User: Which surface of the target does this minibinder cover? The target is a catechol 2,3-dioxygenase-like lactoylglutathione lyase family enzyme from Shewanella.

Target sequence: MLRVMELDHLVLLCSDIEIMLDFYGRVLGAQLERQIQQPPLWQLRLGNVLIDLQRRDQPEQGTNVEHFCFNIAEIDESQVVDFLQRQGVMFEPFSEKYGARGYSRSLYMYDPEDNKIELKLLSAKCEA

Starting binder sequence: DEAIDTIERILKELGYSPYFVAYVKRYIRRRREGEVTEEQRRRLLANLRRVGVSEDLIRMIESA

The two are predicted to dock like this:
Amino acid sequence: MLRVMELDHLVLLCSDIEIMLDFYGRVLGAQLERQIQQPPLWQLRLGNVLIDLQRRDQPEQGTNVEHFCFNIAEIDESQVVDFLQRQGVMFEPFSEKYGARGYSRSLYMYDPEDNKIELKLLSAKCEA
Amino acid sequence: DEAIDTIERILKELGYSPYFVAYVKRYIRRRREGEVTEEQRRRLLANLRRVGVSEDLIRMIESA
């Protein structure tokens, strides 16, 4: 019987690696942990996971992954909105969403290559 | 590519972020290659309107 422990990493195929590196670093605080030259791959540490950015070498097609979600430490929703506005990030308003830790407030934002990213506030109840 | 360059210049002059400029340029290239689904197109247009892109500029983007 397989016993899944946690998500270890995701790999995103990128057409413009430089803008994607900048977005994940500046907006999400991801830190470059490892870089491979052959094939070109940048592994970014974000919390307890890696976000790997890999240069695309084939045309994009439709996607089976509609979005992915990161939990963020709870702060006022207005502070999240102000930050995303200052960074010039495209995002939708907060709403109540169910996730692995139950219901909390979250919003969707979009990276430069139209990956849909959910930022979900950790509630004080879930952290306890 | 004069259409993409023109749109990029306009977006930068209007103060849109490099992230948003990249987002729009990518959409145009993908649409030209037949890689954009109708659902993806509708989502992009909704997002453009949400951030206040004028209908004139949207028409320029869609015709590029």

Model: It covers a hydrophobic patch formed by target Ile19, Phe23, Val27, Met90 and Pro112, bordered by acidic Asp22, Glu60 and Asp114. The binder's second helix lays Tyr19 and Tyr23 on the patch, while its third helix meets target Met90 and Tyr110. All structures and binding effects here are computed estimates, untested by experiment. Each design is compared with the parent sequence, the best one up to that point.

User: What does Y23D/N47E do?

Model: The predicted effect is negative. In the parent, binder Tyr23 and Asn47 both touch target Met90, and Tyr23 hydrogen-bonds to target Asp114. The variant cannot be placed reliably, but two new carboxylates plausibly suit this acidic neighborhood poorly.

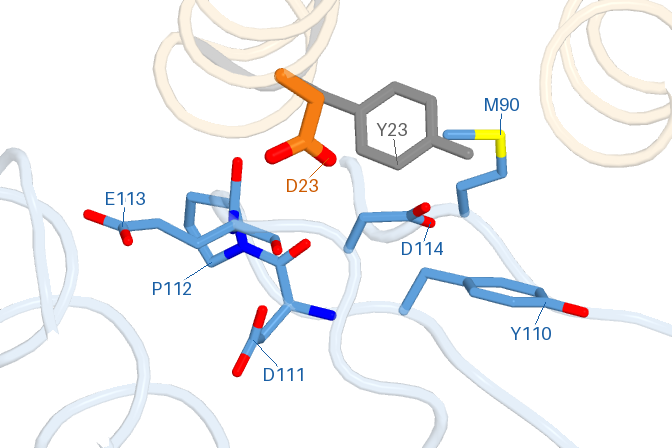
Y23D is overlaid on the parent pose near target Met90 and Asp114, with the old side chain gray, the new one orange and target residues blue. These views use one predicted model apiece and draw its polar contacts as dashes; some don't hold up in repeat predictions, and the text doesn't count them.

User: And Y19Q/R43G?

Model: This pair is predicted to be deleterious. It removes the ring resting against target Ile19, Phe23 and Val27, along with the arginine paired with target Asp114. Either loss could matter, and the new binding arrangement is uncertain.

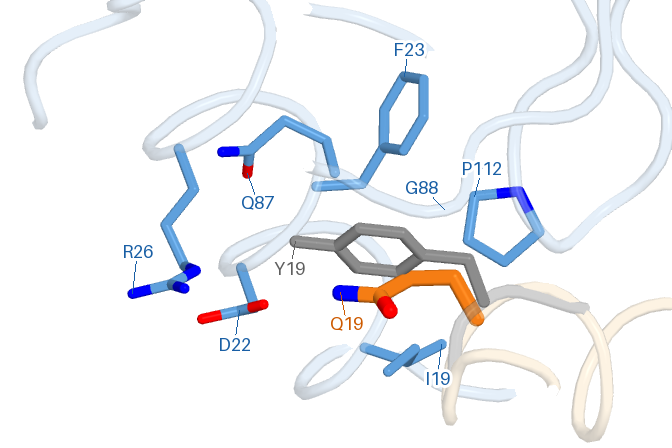
Y19Q is superimposed on the parent pose beside target Ile19, Asp22 and Phe23.

User: What about R26S, in the second helix?

Model: It is predicted to be neutral, so the parent stays. Binder Arg26 forms a salt bridge with target Glu60 and a hydrogen bond to the Glu113 backbone. Serine lacks that charge and reach, and without a dependable pose, the tolerance is unexplained.

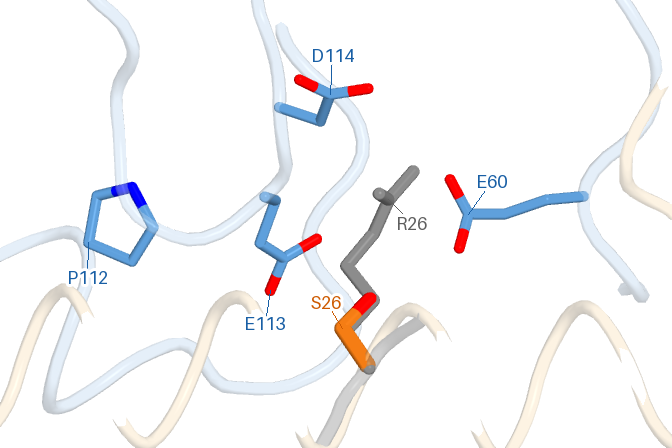
R26S is laid onto the parent pose near target Glu60 and Glu113.

User: How does R26K/R30E fare?

Model: Its predicted effect is negative. Both original arginines pair with target Glu60. Lysine keeps the charge, whereas glutamate reverses it and might be repelled, though no trustworthy pose supports that inference.

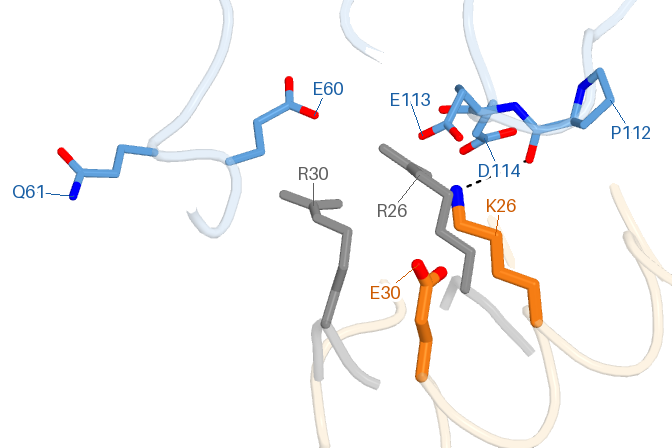
R26K/R30E appears with target Glu60, Glu113 and Asp114.

User: What happens with R43H/N47I, in the third helix?

Model: The design is predicted to be deleterious. Both parent residues contact target Tyr110, and a shorter, mostly uncharged histidine is unlikely to keep the salt bridge to target Asp114. The variant's placement is unresolved, and either substitution could be responsible.

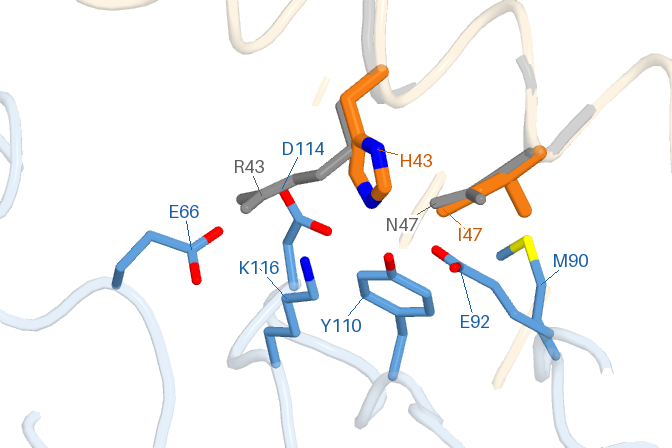
R43H/N47I is overlaid on the parent pose near target Met90, Tyr110 and Asp114.

User: And R43K alone?

Model: The prediction is neutral, and arginine is kept. Lysine still lies against target Tyr110, but loses both the salt bridge to Asp114 and the proximity to positively charged Lys116. The lost attraction and relieved repulsion may offset each other.

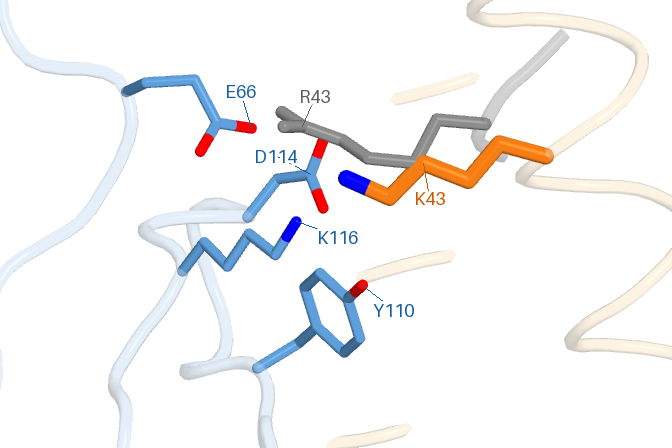
R43K is shown beside target Tyr110, Asp114 and Lys116.

User: What does P18I do?

Model: The predicted effect is positive, and this becomes the parent sequence. Early in the second helix, both proline and isoleucine contact target Ile19. The partner is unchanged, but a branched hydrophobic side chain may fit it more snugly.

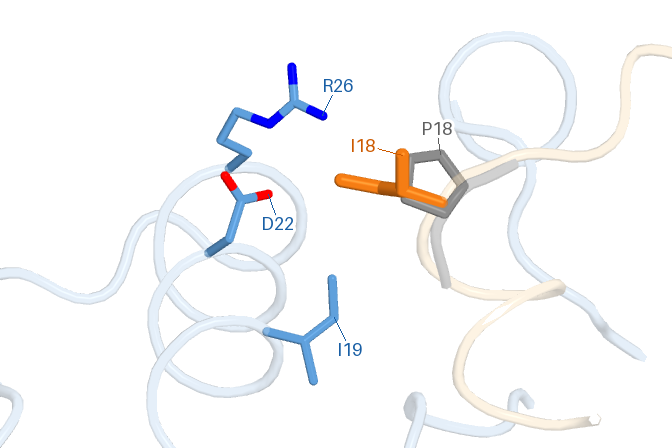
P18I is shown with target Ile19, Asp22 and Arg26.

User: How about E35Y/N47Y?

Model: Together they are predicted to be neutral, and neither is carried forward. Binder loop position 35 only grazes the target with either residue. Tyr47 keeps the contact with target Met90, loses Tyr110 and hydrogen-bonds to the Val89 backbone. Other hydrogen bonds appear, but binder Phe20 and Ala22 lose packing and Arg30 loses its salt bridge, perhaps cancelling the gains.

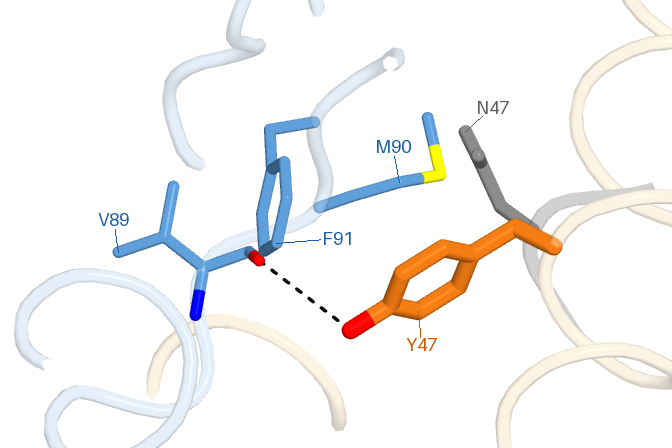
N47Y appears near target Val89 and Met90, with the old binder laid onto the new pose.

User: What is the effect of Y19A?

Model: It is predicted to be strongly deleterious. The parent's tyrosine nestles among target Ile19, Phe23, Val27 and Pro112, hydrogen-bonding to target Asp22 and Arg26. A methyl group can replace neither ring nor hydroxyl, and no reliable pose emerges, suggesting that binder Tyr19 is an anchor.

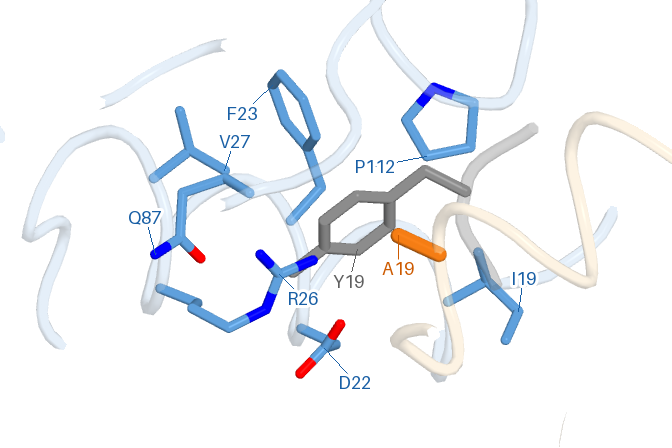
Y19A is shown among target Ile19, Phe23, Val27 and Pro112.

User: And its neighbor, F20A?

Model: This substitution is predicted to be beneficial and joins the parent sequence. Phenylalanine rests on target Met90, whereas alanine merely brushes Gly88. Despite some packing losses elsewhere, binder Tyr19 gains contacts with target Gln87, Gly88 and Val89, so removing bulk may let the anchor settle closer.

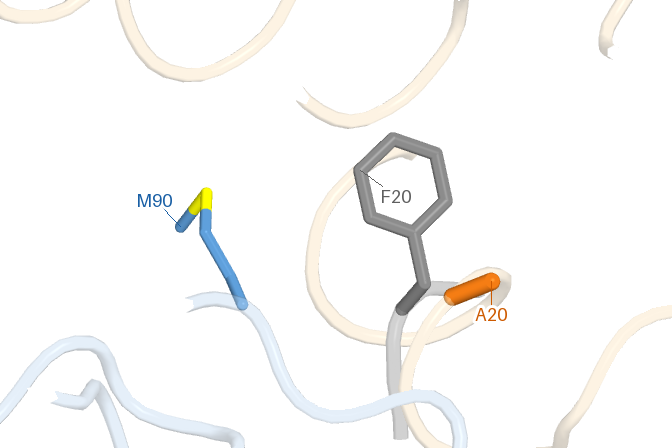
F20A is shown beside target Met90.

User: What comes of Y19L/L44V?

Model: A negative effect is predicted. Leucine keeps much of the hydrophobic packing, but loses target Val27 and the hydrogen bonds to target Asp22 and Arg26. Binder position 44 hardly reaches target Met90 either way, making the tyrosine loss the likelier cause, though it is not isolated.

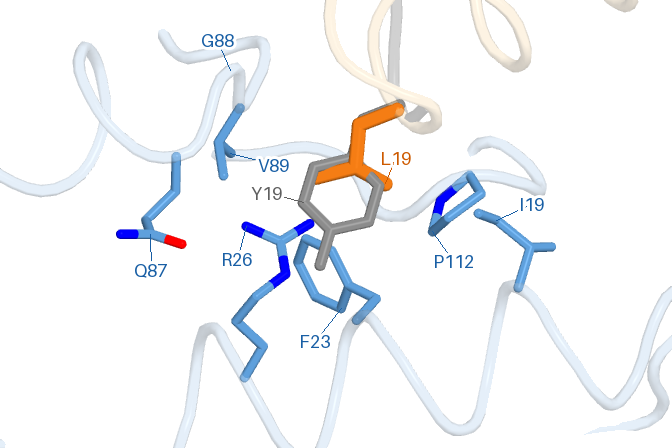
Y19L appears among target Ile19, Phe23, Val89 and Pro112.

User: What about R26G/R30M?

Model: The predicted effect is strongly negative. In this parent, binder Arg26 forms salt bridges with target Glu60 and Asp114, while Arg30 only skims Glu60. Neither replacement holds a steady contact. Losing both charges probably hurts, and glycine may also destabilize the helix.

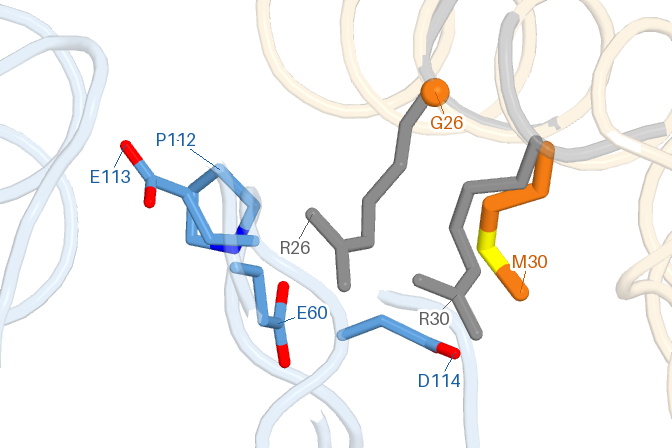
R26G/R30M is shown with target Glu60, Glu113 and Asp114.

User: How does N47V do?

Model: It is predicted to be deleterious. Asparagine and valine both touch target Met90, so the contacts do not explain the difference.

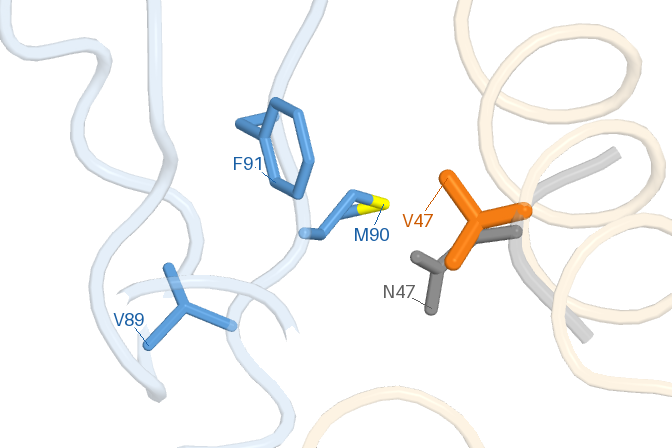
N47V is shown beside target Val89, Met90 and Phe91.

User: And Y23M/R30H?

Model: A large negative effect is predicted. Methionine still meets target Met90, Tyr110 and Pro112, but loses tyrosine's hydrogen bonds to the Met90 and Tyr110 backbones. Binder His30 gains a hydrogen bond to target Glu60, so the missing tyrosine seems the likelier cause, although the two change together.

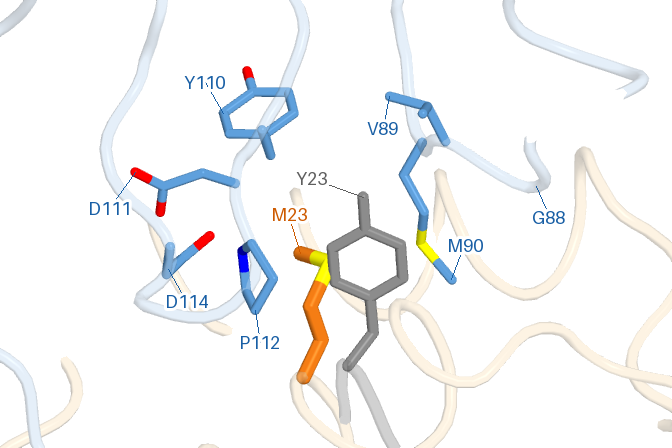
Y23M appears among target Met90, Tyr110 and Pro112.

User: What does Y16H/N47Y do?

Model: The pair is predicted to be beneficial, and both enter the parent sequence. Binder loop position 16 has no lasting target contact before or after. Where Asn47 touches only target Met90, Tyr47 spreads over Gly88, Val89 and Met90 and hydrogen-bonds to the Gly88 backbone. That coverage may help, but E35Y/N47Y is predicted to be neutral in an earlier parent, so the accompanying substitution or the room left by F20A could matter.

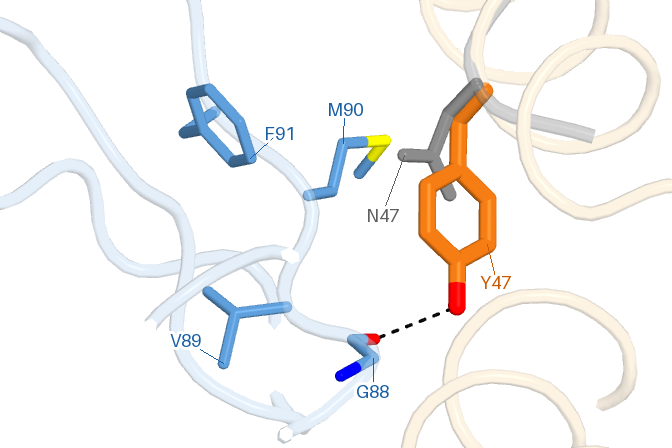
N47Y is shown with target Gly88, Val89 and Met90.

User: How about A20N/R43Y?

Model: This design is predicted to be strongly deleterious. Binder position 20 remains in marginal contact with target Gly88. Tyr43 touches target Met90 and Glu92 but gives up arginine's packing and hydrogen bond with Tyr110. Binder Tyr23 and Tyr47 also lose some packing, suggesting that the pair disturbs its neighbors.

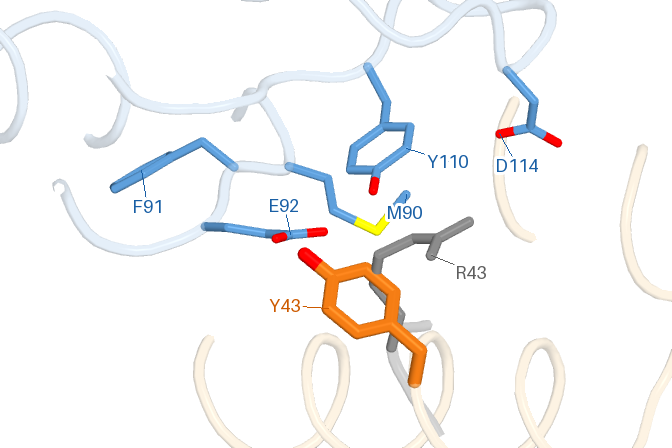
R43Y appears beside target Met90, Glu92 and Tyr110.

User: And A22Q/V51M?

Model: The predicted effect is positive, and both are kept. In the second helix, Gln22 retains alanine's contact with target Pro112 and adds Ile19. In the third, Met51 reaches target Gln85, where valine has no steady partner, and binder Arg50 also engages Gln85. Longer side chains plausibly widen the interface, though their separate contributions are unknown.

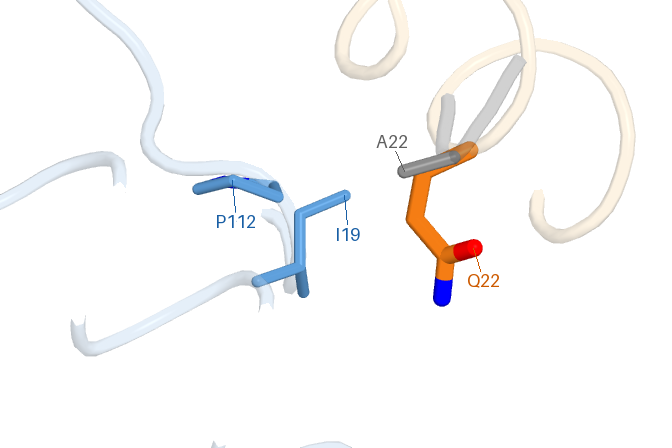
A22Q is shown with target Ile19 and Pro112.

User: Which design is best overall, and what does this target want from a binder?

Model: The best carries Y16H/P18I/F20A/A22Q/N47Y/V51M. Its predicted effect relative to the start is strongly positive, and its interface is modeled with confidence.

Final sequence: DEAIDTIERILKELGHSIYAVQYVKRYIRRRREGEVTEEQRRRLLAYLRRMGVSEDLIRMIESA

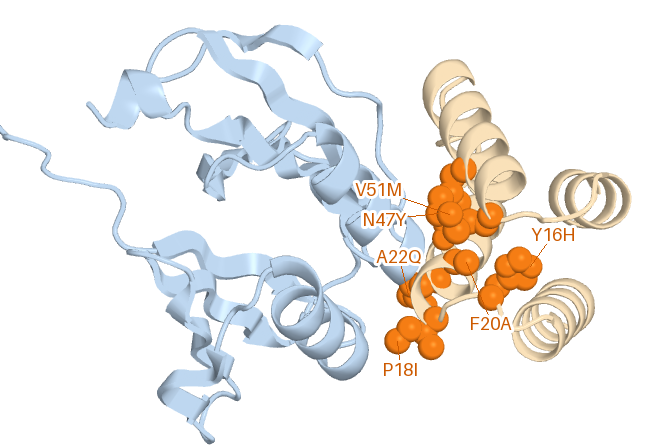
The final complex shows the target in pale blue and the binder in pale orange, with side chains that differ from the start as orange spheres.

The predictions favor tyrosines at binder positions 19 and 23, combining hydrophobic packing with hydrogen bonds. Tyr19 sits against target Ile19, Phe23 and Val27 and bonds to Asp22, while Tyr23 bonds to the target's Met90 and Tyr110 backbones. Long, positive side chains suit the acidic rim: binder Arg26 pairs with target Glu60 and Asp114, and binder Arg43 with target Glu92, although R26S and R43K each appear neutral in the starting design.

Around this core, they favor hydrophobic isoleucine at binder position 18 and small alanine at 20. Tyr47 along the target's Gly88 to Met90 loop and the longer Gln22 and Met51 also fit, with support only from paired substitutions. The predictions argue against replacing either central tyrosine or putting valine at 47. Less directly, they disfavor adding carboxylates near the acidic rim, removing both charges at 26 and 30, or giving up the positive side chain at 43.